# Reading a minibinder's interface with a cupin barrel protein

The target is a Cupin 2 conserved barrel domain-containing protein from Pseudomonadota. Its binding site consists mostly of loops, bordered by strands, and mixes aromatic rings and prolines with acidic side chains.

Target sequence: MTNWKHIKTNDYDWDYFGDKHGRETSKVRTFYEGNQYIWEADLLPNYVAESHWHPYDIVQIFLEGEFIAEGEGSFYPGDIRWVKAGQSTKEGAGDKGSRFYLIALGGDIPLMWDDLYPLPDDLKESLAKRGNGVGNANINTVPFIPFEDEFGRPTQPVQVICDESPYIVRTKFDPDYEAKDHWHKYDTMYFIMDGEMSFSDEEPIYKKGDIRVVEGGHSYGPEKPGPDGVTFILISNGGPIELNWSDIKDPPKSIN

Starting minibinder, 84 residues: SKKMLDILFTIRREITEFLIKNKKKTKVFLKFEKVLKKTKDKIENGETFDVDELLEELGEKAGMTEEQYEEFRKKAKERLKQFD

Modelled complex:
Amino acid sequence: MTNWKHIKTNDYDWDYFGDKHGRETSKVRTFYEGNQYIWEADLLPNYVAESHWHPYDIVQIFLEGEFIAEGEGSFYPGDIRWVKAGQSTKEGAGDKGSRFYLIALGGDIPLMWDDLYPLPDDLKESLAKRGNGVGNANINTVPFIPFEDEFGRPTQPVQVICDESPYIVRTKFDPDYEAKDHWHKYDTMYFIMDGEMSFSDEEPIYKKGDIRVVEGGHSYGPEKPGPDGVTFILISNGGPIELNWSDIKDPPKSIN
Amino acid sequence: SKKMLDILFTIRREITEFLIKNKKKTKVFLKFEKVLKKTKDKIENGETFDVDELLEELGEKAGMTEEQYEEFRKKAKERLKQFD
Repeated sequence: MTNWKHIKTNDYDWDYFGDKHGRETSKVRTFYEGNQYIWEADLLPNYVAESHWHPYDIVQIFLEGEFIAEGEGSFYPGDIRWVKAGQSTKEGAGDKGSRFYLIALGGDIPLMWDDLYPLPDDLKESLAKRGNGVGNANINTVPFIPFEDEFGRPTQPVQVICDESPYIVRTKFDPDYEAKDHWHKYDTMYFIMDGEMSFSDEEPIYKKGDIRVVEGGHSYGPEKPGPDGVTFILISNGGPIELNWSDIKDPPKSIN
Repeated sequence: SKKMLDILFTIRREITEFLIKNKKKTKVFLKFEKVLKKTKDKIENGETFDVDELLEELGEKAGMTEEQYEEFRKKAKERLKQFD
């Protein structure tokens, strides 16, 4: 598999992950290691993490429980949060813990404890230029708007969660929807949140709890939801999500 | 010993830059936490550390090639000149 990967999250085992004091405070399972890293984290009840940063931009998709970020508040299922590379955060989990997908854009996801790992000058400068180092959105408050194709024409509606790195949308396809062969410029990650999805005759059917990672420039289709439709979150690594029809424009060799 | 803590901070920043630039995995970062904590504790207890020995240990744990290590050591030593 060089162009796409089907991740069935329930096929992956959990490993315990310790804090800076060596205490086992969370479980983690790793789904993907490449141009992006994809984990699931399950924080134990009343988890507390001291101030730390990450070397790459991260995205969290909350699945269960309560995640608490100092200065930001609490996050629950339906929330999506992102943190820019080098931005220090201090966080914890509520009485029932917190479970979420954790995505890093560019590499692995070490916890860089502030008191052990000084922030490199290039990340400090980059973060200062990017402005606000944290962001979030809730799927119940973001409106659906038309998603535009390469000609600016509306297609199926999407919720634009974040349109500046990281690039995140949430999409709902009705059962009668079909997209012909198309490609995206950048690597993309599909988190199937409800229903089922077929991306091509070559790929398996993706179900709730499955993740699809696809290489930028890979043409696929016909894209069809299952009989009850599909809901997914789509993250693009490196740039905006653009819809390019394969019968009109050939994909470039490689972008990532 | 404020000077020794500042030297350690500088070395920690240099190794951190190397690990990120070379896209090292989380498992590698975890190897350094023990070494860095031990060295910090020694300084806080009134002890000192050998800069060259620390640089060698960090290069070894990072899996540096000889070329990578010499570049890392050169860069670290250059930045440490501010404490002469």

The binder's first helix lies against target Trp53, Pro118 and Pro120, while its second meets target Phe17, Pro110, Trp113 and Tyr117. Structures and outcomes here are computed, not measured, with each outcome reflecting how a structure prediction model scores the interface. Every round changes the incumbent, the best design so far, and is judged against it.

## Thr26Gly

Binder Thr26, in the second helix, rests against target Phe17 and Pro110 and hydrogen bonds to Asp108 through both backbone and side chain. What happens when glycine takes its place?

The variant ranks far lower, and the model cannot place it reliably on the target. Glycine probably leaves a gap at the interface and loosens the helix.

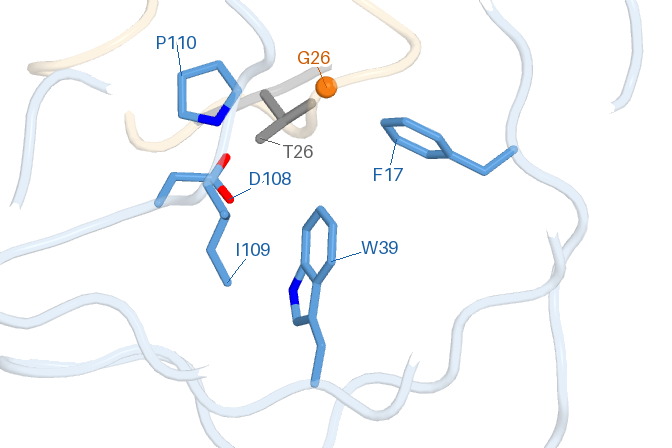
Thr26Gly, with the old side chain in gray, the new residue in orange, and target Phe17, Asp108 and Pro110 in blue. Here and below, any dashes link polar atoms that lie close in one sampled model; only those that persist from model to model count as bonds in the text.

## Lys25Tyr

In the loop between the helices, binder Lys25 forms a salt bridge with target Glu33. How does an aromatic ring fare here?

It gives a much poorer predicted binder, with no dependable docking. Tyrosine cannot supply the positive charge, and its rigid ring may be hard to accommodate.

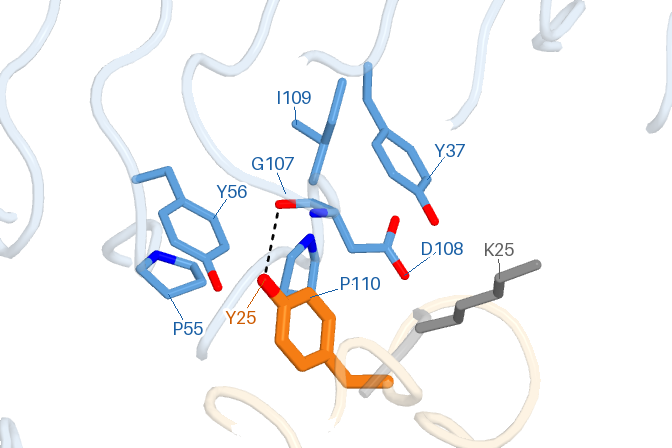
Lys25Tyr near target Tyr37, Tyr56 and Asp108.

## Lys25Asn

What if the same lysine, paired with target Glu33, becomes a small, polar asparagine?

This ranks lower, though less severely than tyrosine, and its placement is also uncertain. A short, neutral amide presumably cannot replace the lysine's reach and charge.

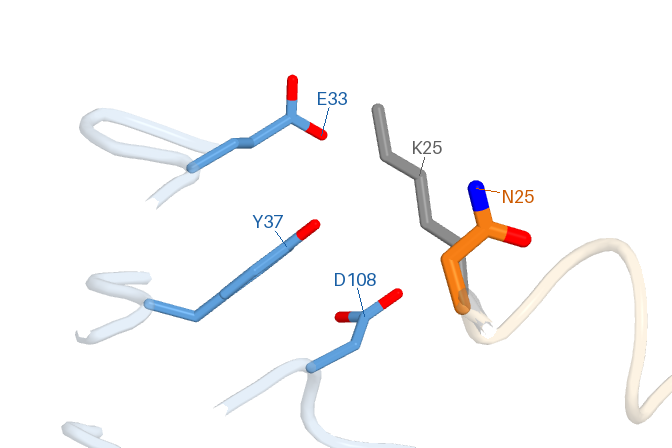
Lys25Asn with target Glu33, Tyr37 and Asp108.

## Arg13Tyr

Binder Arg13, in the first helix, lies over target Pro118 and Pro120 and forms a salt bridge with Asp121, close to the target's positive Lys124. What does tyrosine make of these neighbours?

The change is predicted to stabilize the complex greatly, and the variant becomes the incumbent. Tyr13 keeps both proline contacts, leans on target Asp121 and hydrogen bonds to its backbone and side chain. Elsewhere, binder Thr16 reaches target Tyr117 and binder Thr26 bonds to the backbone of target Ile109, while binder Lys23 loses its bond to target Gly106. The ring likely suits the prolines while removing repulsion from Lys124.

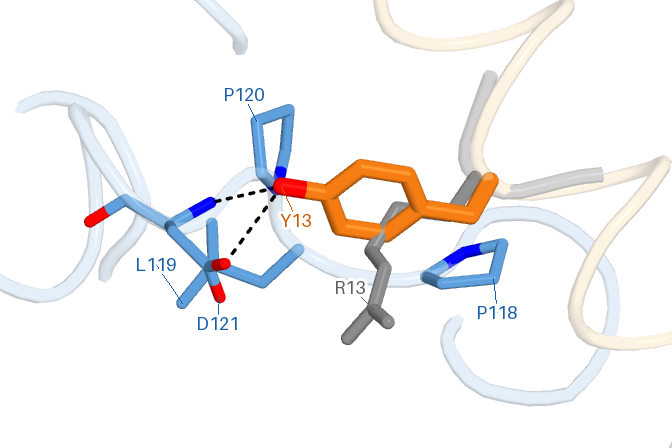
Arg13Tyr beside target Pro118, Pro120 and Asp121.

## Ile20Thr + Lys25Met

Binder Ile20, in the first helix, sits among target Trp53, Pro55 and Pro120, and binder Lys25 still pairs with target Glu33. What follows when they become threonine and methionine?

The pair is far inferior by the score, and no trustworthy complex emerges. A reduced hydrophobic contact, a lost salt bridge or both could be responsible.

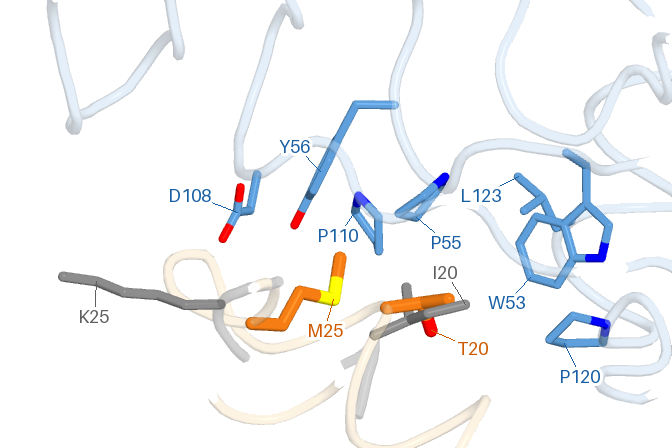
Ile20Thr + Lys25Met with target Trp53, Pro55, Asp108 and Pro120.

## Lys25Tyr alongside Tyr13

With Tyr13 now in the binder, what comes of trading Lys25 and its salt bridge to target Glu33 for tyrosine?

Again the design ranks far lower and lacks a reliable placement. The gain at position 13 apparently cannot make up for the lysine.

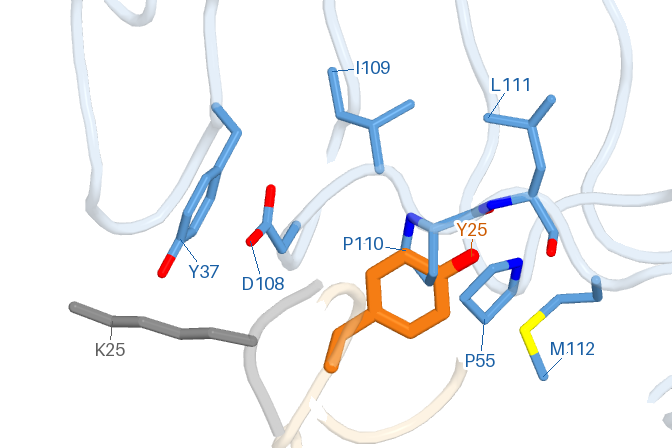
Lys25Tyr laid onto the earlier design's pose, near target Tyr37, Asp108 and Pro110.

## Thr16Pro

Binder Thr16, within the first helix, touches target Trp53, Tyr117 and Pro120. How does proline do among these rings?

It is predicted to destabilize the complex severely, leaving the binding geometry unresolved. Proline lacks the backbone amide hydrogen that a helix uses, so it probably distorts this stretch.

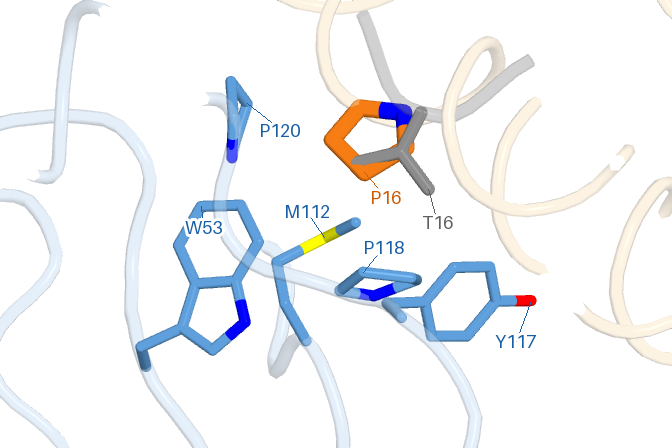
Thr16Pro among target Trp53, Tyr117 and Pro120.

## Lys23Gly

Binder Lys23, in the loop, now only grazes target Tyr56 and Gly106. Does changing it to glycine matter?

The result is a far poorer predicted binder that the model cannot dock with assurance. Such faint contacts do not explain the drop; perhaps glycine makes the loop too flexible.

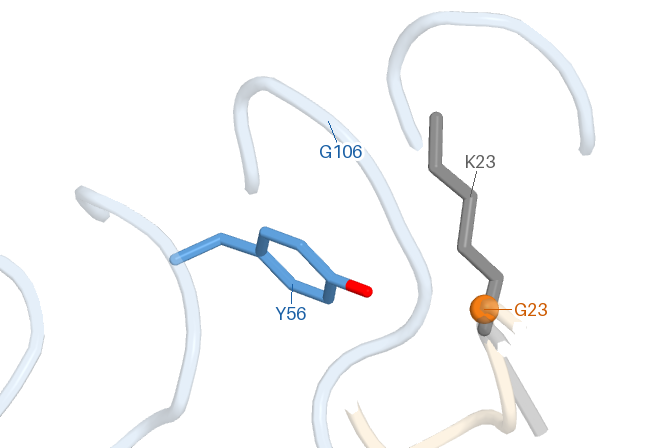
Lys23Gly laid onto the earlier design's pose, with target Tyr56 and Gly106.

## Phe9Tyr + Arg12Ser

In the first helix, binder Phe9 and Arg12 both touch target Pro118, and the arginine also meets target Leu116 and bonds to the backbone of Asp115. How do tyrosine at 9 and serine at 12 compare?

Together they rank higher, and both are carried forward. Each still touches Pro118, and Tyr9 adds a hydrogen bond to the backbone of target Asp114, while Ser12 gives up the arginine's other contacts. In the second helix, binder Glu33 gains target Lys20 and Tyr117 contacts but leaves Leu116, and binder Phe29 stops resting against target Tyr117. The new bond, the smaller residue at 12 or these shifts could account for the gain.

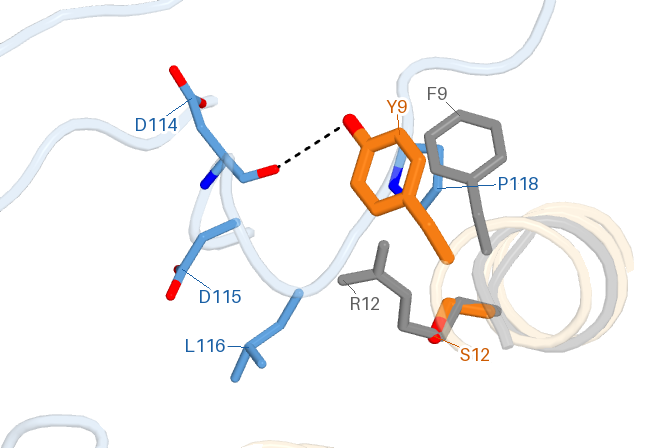
Phe9Tyr + Arg12Ser with target Asp114, Asp115, Leu116 and Pro118.

## Tyr9Ala

Binder Tyr9 now bonds to target Asp114 and lies against Pro118. What does trimming it to alanine do?

The ranking hardly moves, and the incumbent keeps tyrosine. Ala9 only brushes Pro118, while binder Lys37 reaches target Leu116 and binder Lys40 bonds to the backbone of target Asp115. Either the tyrosine contributes little or these contacts compensate.

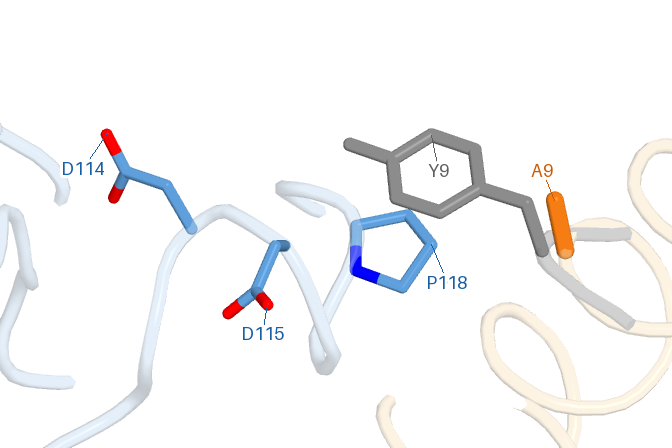
Tyr9Ala near target Asp114, Asp115 and Pro118.

## Leu30Asn

Binder Leu30, in the second helix, has no consistent partner on the target at this stage. What is the effect of a polar asparagine?

The two designs are about level by the score, so leucine stays. Asn30 finds no lasting contact either, which probably explains the indifference.

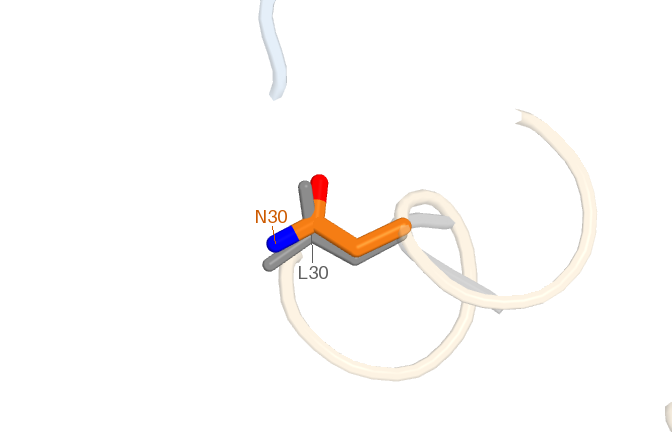
Leu30Asn, with no target residue close enough to draw.

## Glu33Ile

The binder's own Glu33, in the second helix, touches and hydrogen bonds to target Lys20 and Trp113, and its backbone bonds to target Tyr117. How does hydrophobic isoleucine fare?

It ranks lower and is set aside. Ile33 touches all three residues but makes none of the hydrogen bonds, while binder Tyr9 picks up target Asp115. A side chain that branches so near the backbone may hold the helix away from Tyr117.

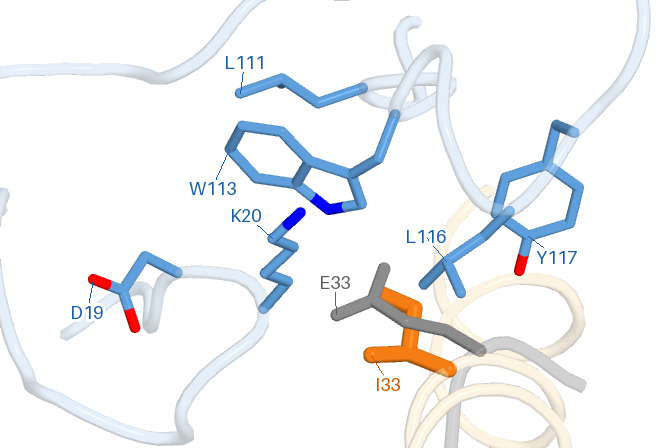
Glu33Ile with target Lys20, Trp113 and Tyr117.

## Glu33Ala

And if that glutamate, with its bonds to target Lys20, Trp113 and Tyr117, becomes alanine?

This is a better predicted binder and the new incumbent. Ala33 nestles against Trp113 and Tyr117 and retains the backbone bond to the latter. Binder Ile20 exchanges target Pro120 for Met112, and binder Lys25 and Thr26 settle against target Tyr37 and Ile109, respectively. A small, helix-favoring residue probably allows a closer fit that outweighs the lost side-chain bonds.

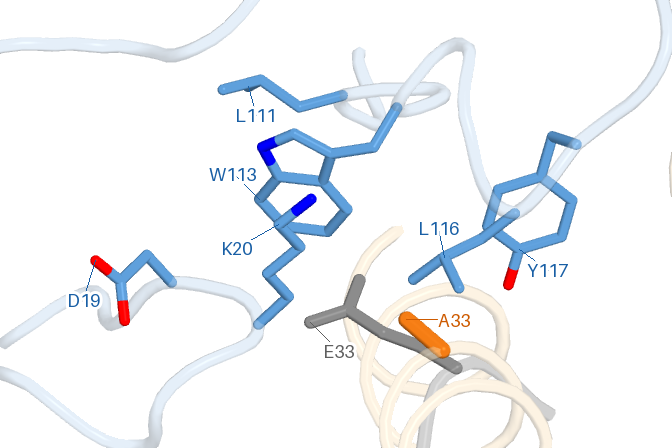
Glu33Ala with target Lys20, Trp113 and Tyr117.

## Ser12Ala

Binder Ser12 touches only target Pro118. What happens when a change to alanine removes its hydroxyl?

Predicted binding is essentially unchanged, and serine remains. Ala12 keeps the proline contact, so the hydroxyl seems dispensable. Binder Leu30 loses a contact that it makes with target Asp19 in the incumbent.

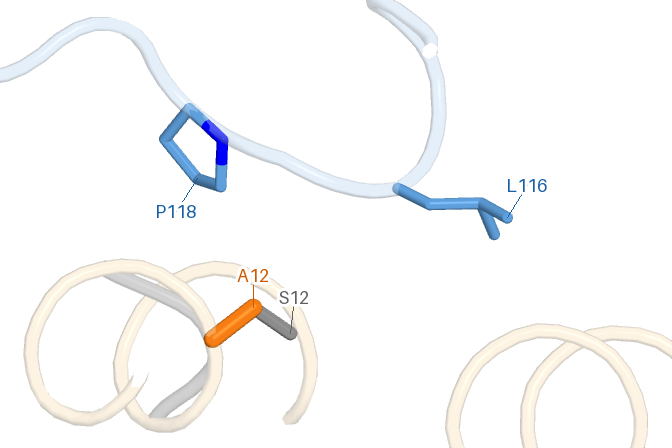
Ser12Ala beside target Leu116 and Pro118.

## Lys27Arg

In the second helix, binder Lys27 forms a salt bridge with target Asp15. How does arginine, with the same charge, compare?

It ranks about the same and is not adopted. Arg27 lies against target Phe17 instead of making the bridge, and binder Tyr13 adds contact with target Asp121. The exchange may be even, or the bridge may be worth little.

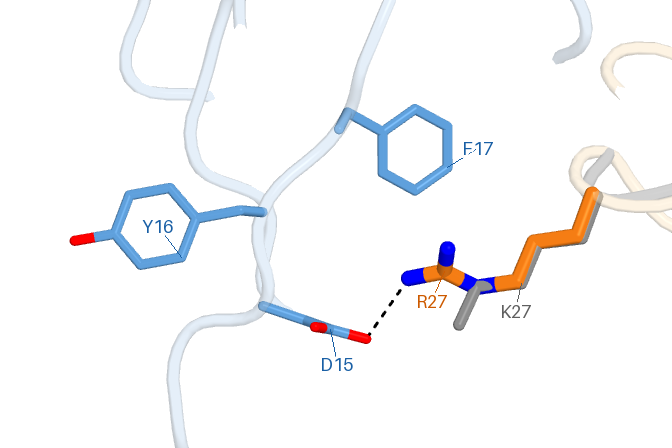
Lys27Arg near target Asp15, Tyr16 and Phe17.

## Ala33Trp

Binder Ala33 touches target Trp113 and Tyr117, with a backbone bond to the tyrosine. What does tryptophan bring to this aromatic patch?

The variant is far inferior by the score and has no credible docked arrangement. The large ring probably cannot fit, consistent with alanine outranking both glutamate and isoleucine.

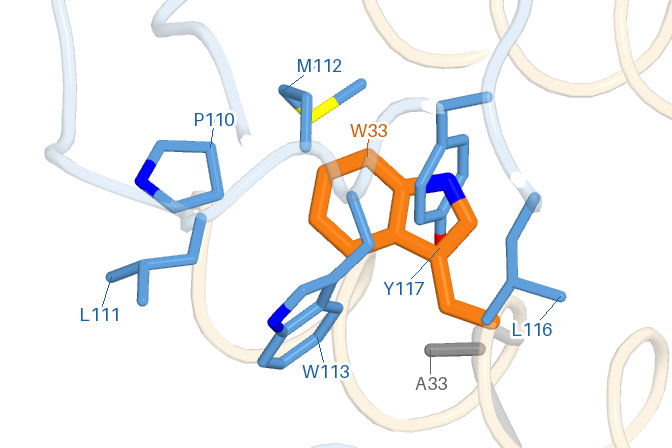
Ala33Trp laid onto the earlier design's pose, with target Trp113, Leu116 and Tyr117.

## Thr26Phe

Binder Thr26 now touches target Phe17, Trp39, Ile109 and Pro110 and hydrogen bonds to Asp108 and the backbone of Ile109. What follows from putting phenylalanine here?

The outcome is roughly a tie, and threonine stays. Phe26 loses the side-chain hydrogen bonds but contacts target Phe17, Trp39, Asp108 and Pro110, keeping the backbone bond to Asp108. Taken with the glycine round, this suggests that filling the space matters more than having a hydroxyl.

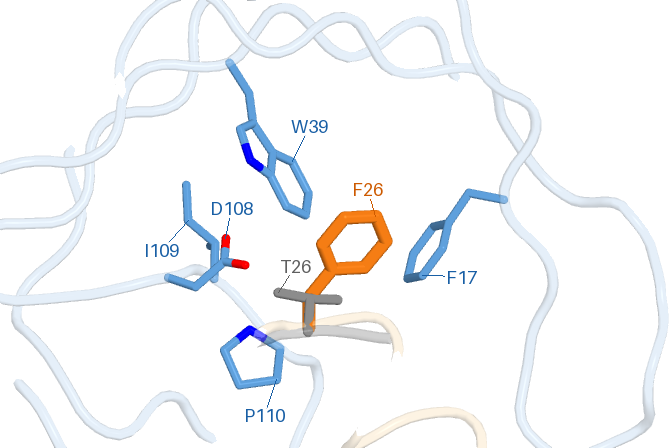
Thr26Phe among target Phe17, Trp39, Asp108 and Pro110.

## Lys24His

Binder Lys24, in the loop, makes only glancing contact with target Asp108. How does histidine fare?

It ranks about equally, leaving the incumbent in place. His24 is just as peripheral, which likely explains the result, although binder Ile20 loses its contact with target Met112.

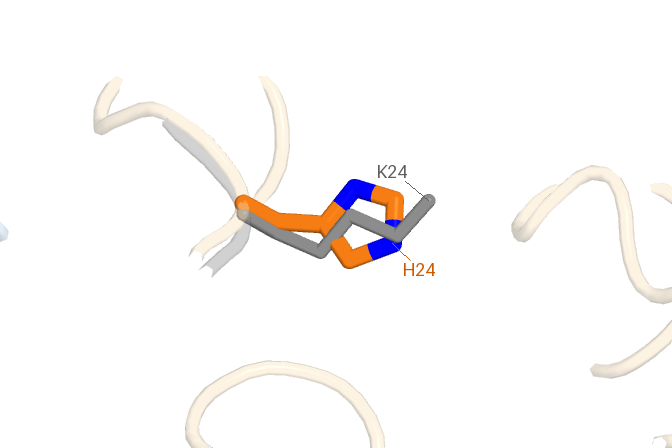
Lys24His, with no target residue near enough to show.

## Phe9Tyr + Arg12Ser + Arg13Tyr + Glu33Ala

The best design overall carries these four changes. It ranks far higher than the start, and its interface is predicted with confidence.

Final sequence: SKKMLDILYTISYEITEFLIKNKKKTKVFLKFAKVLKKTKDKIENGETFDVDELLEELGEKAGMTEEQYEEFRKKAKERLKQFD

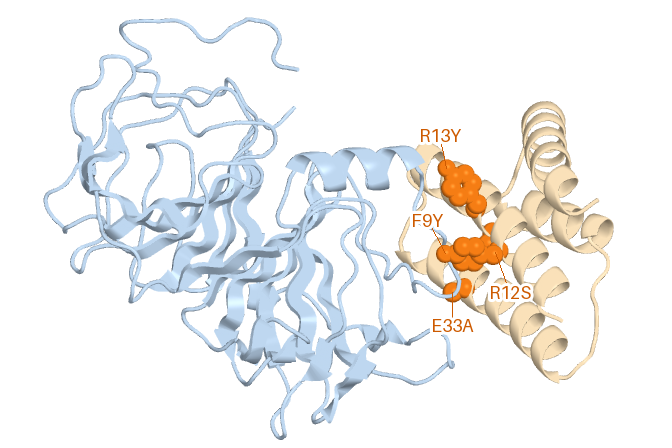
The final complex, with the target pale blue, the binder pale orange, and the side chains that differ from the start as orange spheres.

## What this target wants from a binder

On the binder's first helix, the predictions favor tyrosine at 13, covering target Pro118 and Pro120 and hydrogen bonding to Asp121. They support keeping binder Thr16 and Ile20 against target Trp53, although Ile20 is changed only as part of a pair. Binder positions 9 and 12 each tolerate alanine.

In the binder's loop and second helix, they favor lysine at 25, opposite target Glu33, and a side chain at 26 that covers target Phe17 and Pro110, whether threonine or phenylalanine. Binder position 33 does best with a small alanine against target Trp113 and Tyr117. Binder Phe29 contacts target Pro110, Met112 and Tyr117 but is untested, while positions 24, 27 and 30 accept the changes tried.

The predictions disfavor glycine at binder positions 23 and 26, proline at 16, the uncharged replacements tried at 25, and branched or bulky side chains at 33.